Researcher: A tryptophan flanked by arginines sits in a loop of the target, a Dopa 4,5-dioxygenase family protein.

Target: MKKNLSLLEKPVFRSIKDIKSYHVHIYYDGSTKTYAASLRKRLSDLFSSEIEVGRWRDKAPQGPHPVSHYQVAFPVKIFNKIVPFLALNRGNLNILLHPNTGDGLEDHTTNVMWIGPSLDLEISALK

Starting minibinder: MTLLEQMREALRRADYNRFLDLLAEFMRSPDYQNPELRAEFLRLFDEFEAQDNAAREGDPPPV

Backbone model:
């Protein structure tokens, strides 16, 4: 049987220009919610007009999110500020980080990143 | 005025920026370890959350 080695030797790389913005989802439970509130306030203080902080989503599951969370939407230009800040100040929280490329399923599967331990997303809610 | 009394007043006035500043201060204080004071803190936080969410009613669920 012939192998097509030429296809294996020519990867196609996506442009980062496909990324229009980012979301983080900061997950919490009853024992971590007060820490999540402190983090939410600090993010608002540091990044005020550059971020959009969503509602407290206490009821879970909600869409693809298996646990209570709030969303923070932010532009590409502050990625190198907000992401390191979250990495250092996560505490015991799970934090989903994903780009917005226009393909929501791909963004929550192939393109997803985690700050700290991951959770099992409800991917069927995205289809 | 105690921190909890200040938090209660800030919430009554809908002064949410002050409420959140006081929240951070309360969590750093010795009162955070007192079960009765922590229970009242959590009740105030629930009230704040309900008011904050009501201001955002109708927003689509995030993805």
């Amino acid at each position: 049987m012939k192998k097509n080695l030429s296809l294996l030797e020519k990867p196609v790389f996506r442009s980062i220009k496909d990324i229009k913005s980012y979301h983080v989802h900061i997950y919490y439970d009853g024992s971590t919610k007060t820490y999540a509130a402190s983090l939410r306030k600090r993010l608002s203080d540091l990044f005020s007009s550059e971020i959009e902080v969503g509602r407290w989503r206490d009821k879970a599951p909600q869409g693809p999110h298996p646990v209570s969370h709030y969303q923070v939407a932010f532009p590409v230009k502050i990625f190198n500020k907000i992401v390191p800040f979250l990495a250092l100040n996560r505490g015991n929280l799970n934090i989903l980080l994903h780009p917005n490329t226009g393909d929501g399923l791909e963004d929550h599967t192939t393109n997803v990143m985690w700050i700290g331990p991951s959770l099992d997303l409800e991917i069927s809610a995205l289809k | 005025m105690t921190l909890l009394e200040q938090m209660r007043e800030a919430l009554r006035r809908a002064d949410y920026n002050r409420f959140l500043d006081l929240l951070a201060e309360f969590m750093r204080s010795p009162d955070y370890q007192n079960p009765e004071l922590r229970a009242e803190f959590l009740r105030l936080f629930d009230e704040f959350e309900a008011q904050d969410n009501a201001a955002r009613e109708g927003d689509p669920p995030p993805v």

Modeller: Every structure here, and every gain or loss, is a computed estimate rather than a measurement. The starting binder has no reliable placement on the target. Each design mutates the template, meaning the best binder so far.

Researcher: What do N17→S and L42→V do?

Modeller: They come out ahead in the prediction and form the new template. The binder now settles into place, with S17 in helix 2 grazing target K41 and V42 in helix 3 making no lasting contact. Such sparse contacts don't explain the gain.

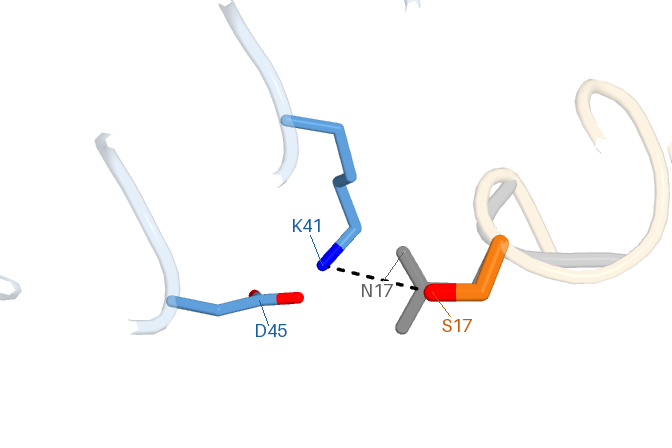
N17→S near target K41 and D45, with the old side chain gray, the new orange and target residues blue. Throughout, dashed lines are the polar contacts of just the one model drawn; some don't hold up in repeat predictions, and the text doesn't count them.

Researcher: And F48→Y with N53→Q, in helix 3?

Modeller: That design is far less likely to bind, by the model, and is dropped. Binder F48 brushed target A37 and W56, while N53 hydrogen-bonded to target R55 and W56. The variant can't be placed reliably, perhaps because the longer side chains fit poorly.

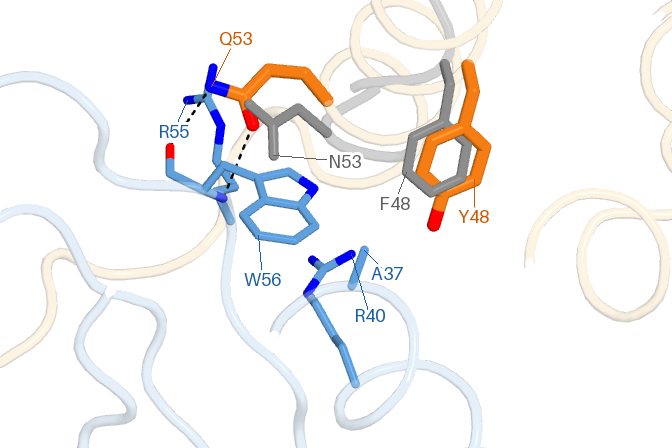
N53→Q and F48→Y with target A37, R40, R55 and W56.

Researcher: How about E49→W, D52→E, N53→Q and P62→D?

Modeller: They give a poorer predicted binder, so the template stands. Binder E49 and D52 formed salt bridges with target K33 and R40, respectively. Tryptophan cannot keep the former, but with the new pose uncertain, no single mutation can be blamed.

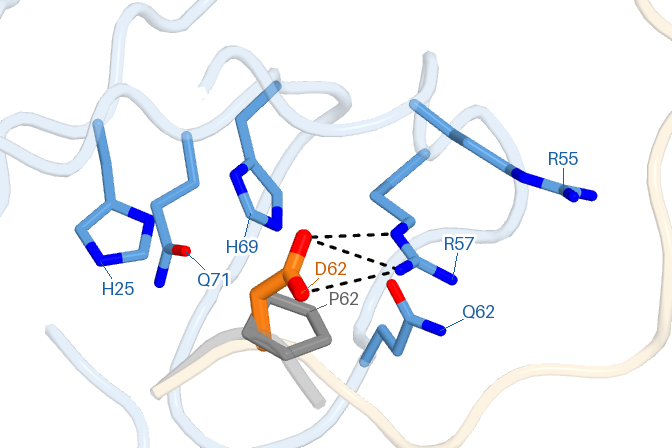
P62→D with target R57, Q62, H69 and Q71.

Researcher: L23→N and P61→N?

Modeller: The pair is computed to be favorable and is kept. Binder L23 in helix 2 rested on target T34, which N23 only skims, and loop position 61 has no stable contact either way. The contacts leave the reason open.

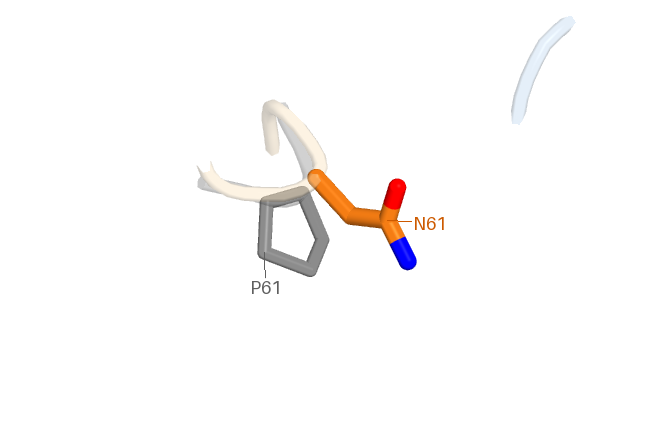
P61→N, with no target residue close enough to draw.

Researcher: What about F45→V, E49→S, P62→Y and V63→R?

Modeller: They are predicted to strengthen binding greatly, and all enter the template. Binder E49 paired with target K33 but lay near the acidic D58. S49 hydrogen-bonds to both, plausibly relieving repulsion, and V45 lies against target K33 and T34.

The pose shifts, and the binder's tail leaves a cluster of target histidines. Y62 hydrogen-bonds to target R40 and covers G54 and R55, while R63's backbone bonds to target R57. Binder D21 gains a salt bridge to target K41, and N23 gains hydrogen bonds to target T34 and S38. The credit belongs to the whole set.

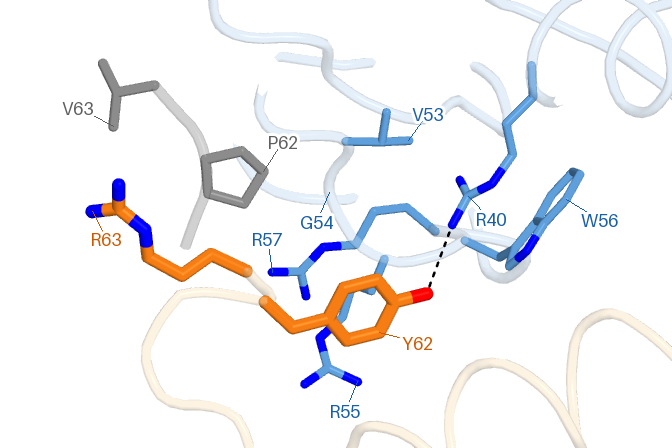
P62→Y and V63→R with target R40, G54, R55 and R57.

Researcher: And reverting with V42→L and R63→V?

Modeller: That comes out far behind in the prediction. Binder position 42 stays marginal, but V63 trades target R57 for the histidine region around H108. The pose moves, breaking binder Y62's bond to target R40 and binder E57's salt bridge to target R55. The displaced tail may account for the cost.

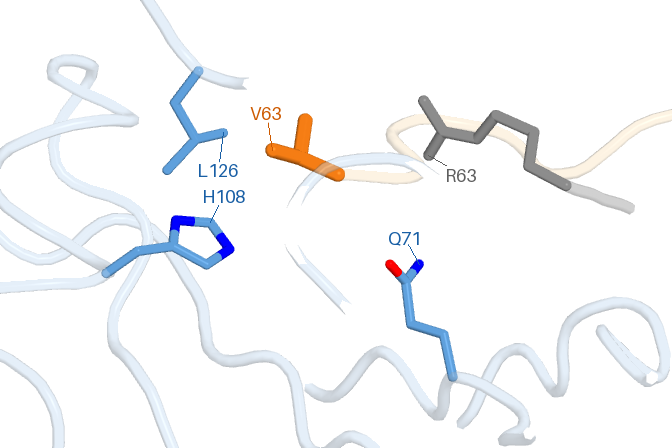
R63→V with target Q71, H108 and L126.

Researcher: Back on the template, L20→D, F48→I, D52→E and N61→H?

Modeller: The set is computed to be unfavorable. Binder position 20 loses target A37, and positions 48 and 52 stop packing against target W56. Binder H61 adds a hydrogen bond to target E52, apparently too little to offset the lost packing.

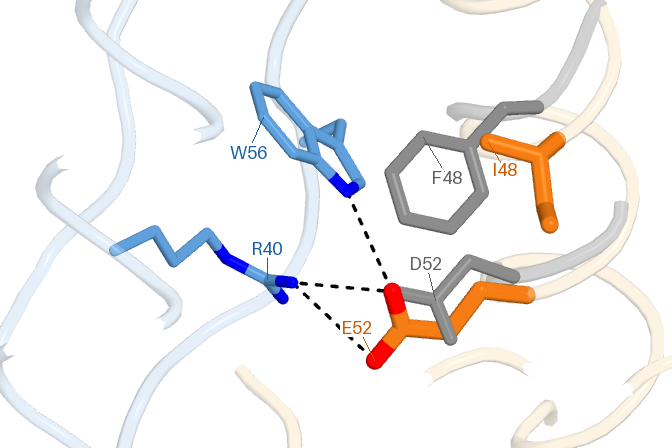
D52→E and F48→I with target R40 and W56.

Researcher: What of L20→K, A24→G, M27→R and Y62→F?

Modeller: They make a much poorer predicted binder, with no dependable pose. Binder L20 and M27 lay along the target helix, from T34 to K41. Positive charges may suit that basic surface badly, glycine can destabilize a helix, and phenylalanine lacks the hydroxyl for bonding to target R40.

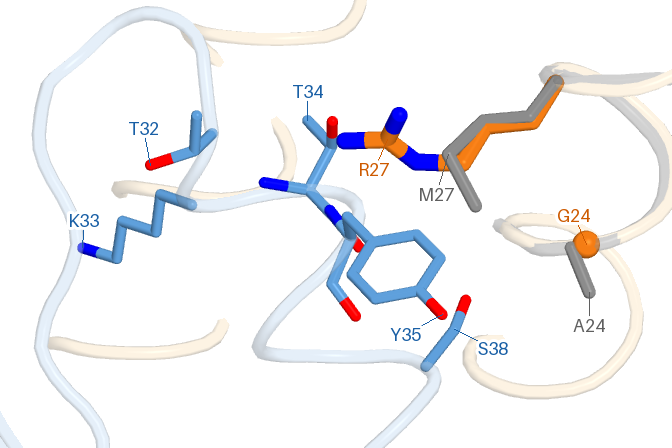
M27→R and A24→G overlaid on the earlier pose, with target T34, Y35 and S38.

Researcher: S17→N, S49→T, Y62→D and R63→V?

Modeller: By the model, this design is less likely to bind. Binder T49 keeps serine's hydrogen bonds, and N17 leans on target K41. The tail changes partners: D62 forms a salt bridge with target R57, and V63 reaches target H23. Losing the tyrosine's contacts may outweigh these additions.

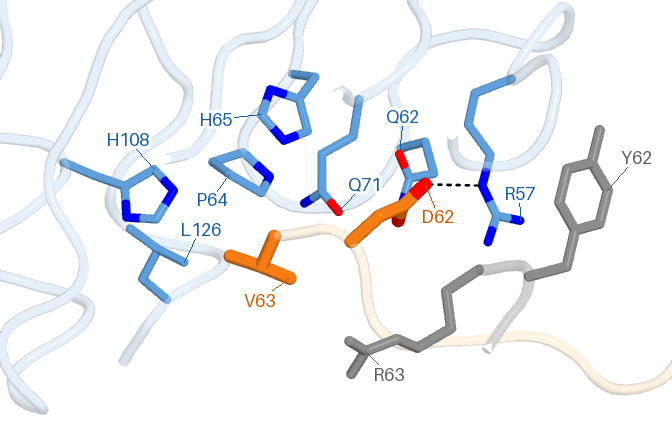
Y62→D and R63→V with target R57, Q62, P64 and Q71.

Researcher: And F48→P with R63→V?

Modeller: They are predicted to weaken binding sharply. Binder V63 keeps the backbone bond to target R57, but P48 loses target W56, and binder L20 and D21 let go of target K41. Proline may distort helix 3, though its effect isn't isolated.

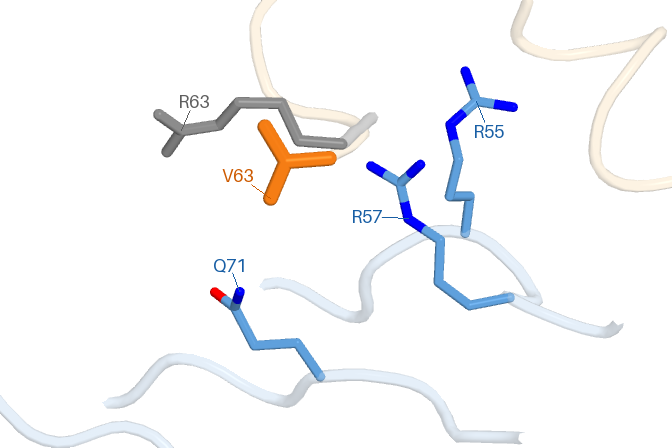
R63→V with target R55, R57 and Q71.

Researcher: How do L20→E and M27→T fare?

Modeller: They fall far behind in the prediction. Binder E20 gains a salt bridge to target R40 but leaves A37, and the shorter T27 no longer reaches target T34 and Y35. Nonpolar coverage seems worth more here than another charge pair.

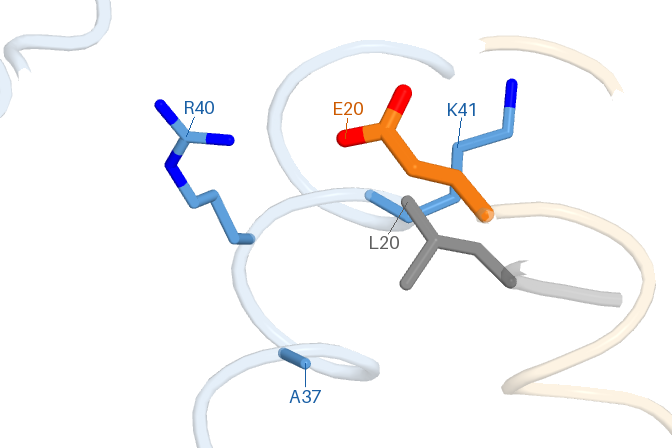
L20→E with target A37, R40 and K41.

Researcher: D46→L and E57→Q?

Modeller: Together they are computed to be strongly unfavorable. Binder D46 in helix 3 and E57 in the tail formed salt bridges with target K33 and R55, respectively. Their neutral replacements hardly reach those partners, suggesting that at least one bridge matters.

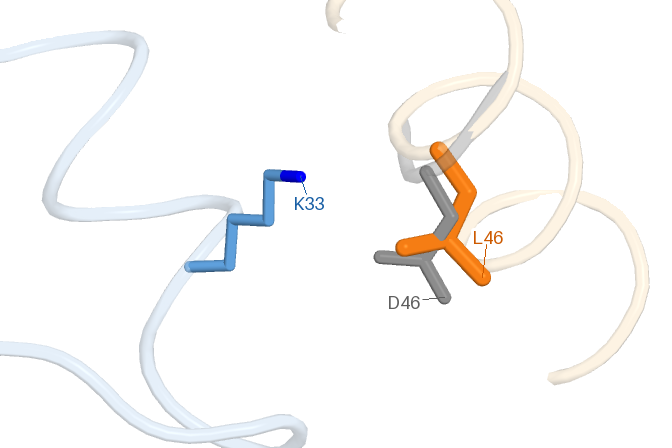
D46→L with target K33.

Researcher: What about N23→L, S49→H, D52→E and Y62→S?

Modeller: The model finds that design much less likely to bind and cannot place it with confidence. All the replaced residues made hydrogen bonds, to partners including target S38, D58, W56 and R40, so the polar network is probably disrupted.

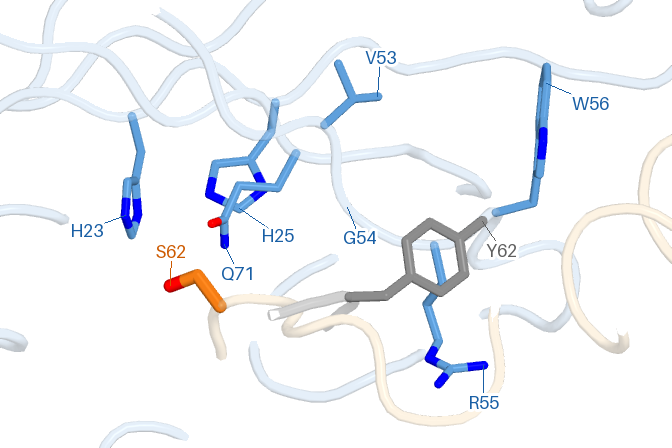
Y62→S overlaid on the earlier pose, with target G54, R55 and W56.

Researcher: N53→Q with N61→P?

Modeller: It is a far poorer predicted binder, with an uncertain pose. Binder N53 bonded to target W56's backbone, while N61 only grazed target E52. Every design with Q53 loses its placement, hinting that asparagine's length matters, but that mutation never appears alone.

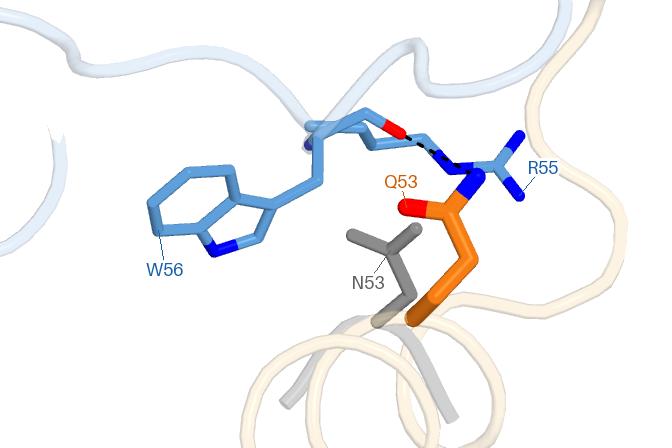
N53→Q with target R55 and W56.

Researcher: On the same template, A24→I and D52→E?

Modeller: These are predicted to strengthen binding, and both are kept. Binder A24 scarcely met target S38, whereas I24 packs against S38 and K41. Binder E52 retains the salt bridge to target R40 and the hydrogen bond to W56, but loses its packing on W56. Isoleucine's added bulk may supply the gain, though neither mutation is tested separately.

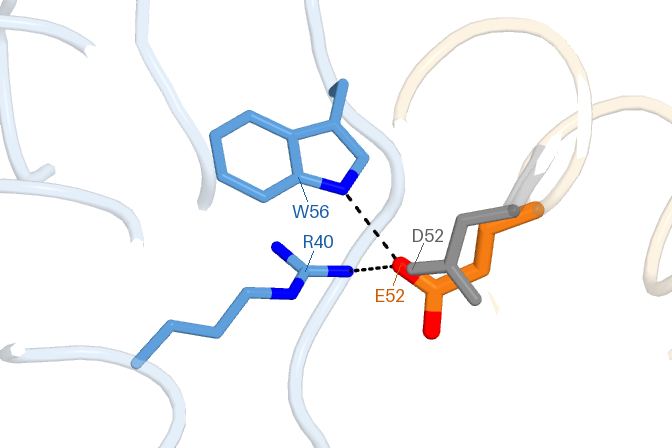
D52→E with target R40 and W56.

Researcher: And I24→R with V45→N?

Modeller: That design comes out behind in the prediction and is set aside. Binder R24 hydrogen-bonds to target S38 but gives up the packing, and N45 holds target K33 but loses T34. Target K41 also parts from binder L20 and D21, possibly repelled by the arginine.

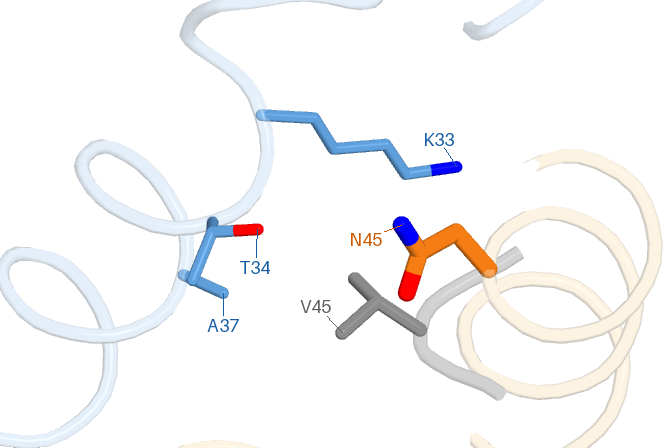
V45→N with target K33, T34 and A37.

Researcher: Which design is best overall?

Modeller: The template carrying A24→I and D52→E. It is a far better predicted binder than the start, with a confidently modelled interface.

Its sequence: MTLLEQMREALRRADYSRFLDLNIEFMRSPDYQNPELRAEFVRLVDEFSAQENAAREGDPNYR

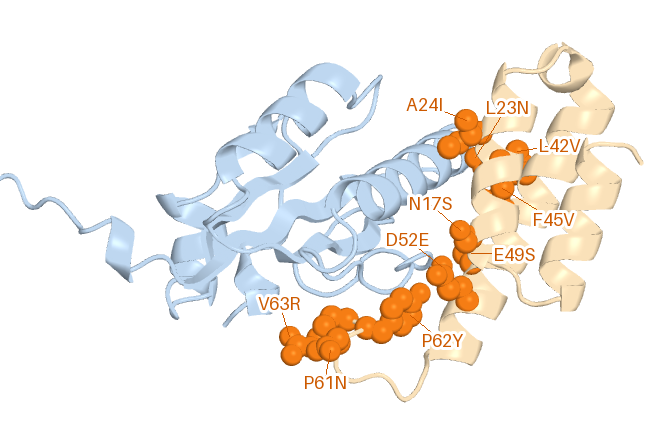
The final complex, with the target pale blue, the binder pale orange and side chains that differ from the start as orange spheres.

Researcher: So what does this target want from a binder?

Modeller: The predictions favor acids facing its basic residues: binder D21, D46, E52 and E57 pair with target K41, K33, R40 and R55, respectively. Along the target helix, they favor nonpolar side chains at binder 20, 24, 27 and 45, with N23 supplying hydrogen bonds. Around target W56, they favor the binder's aromatic F48, small neutral S49 and short amide N53, with Y62 and R63 holding the tail against the same target loop.

Because the mutations come in groups, each preference is an inference. Designs fare worse in the model when they put charges on the nonpolar positions, neutralize D46 and E57, lengthen N53, or replace F48, Y62 or R63.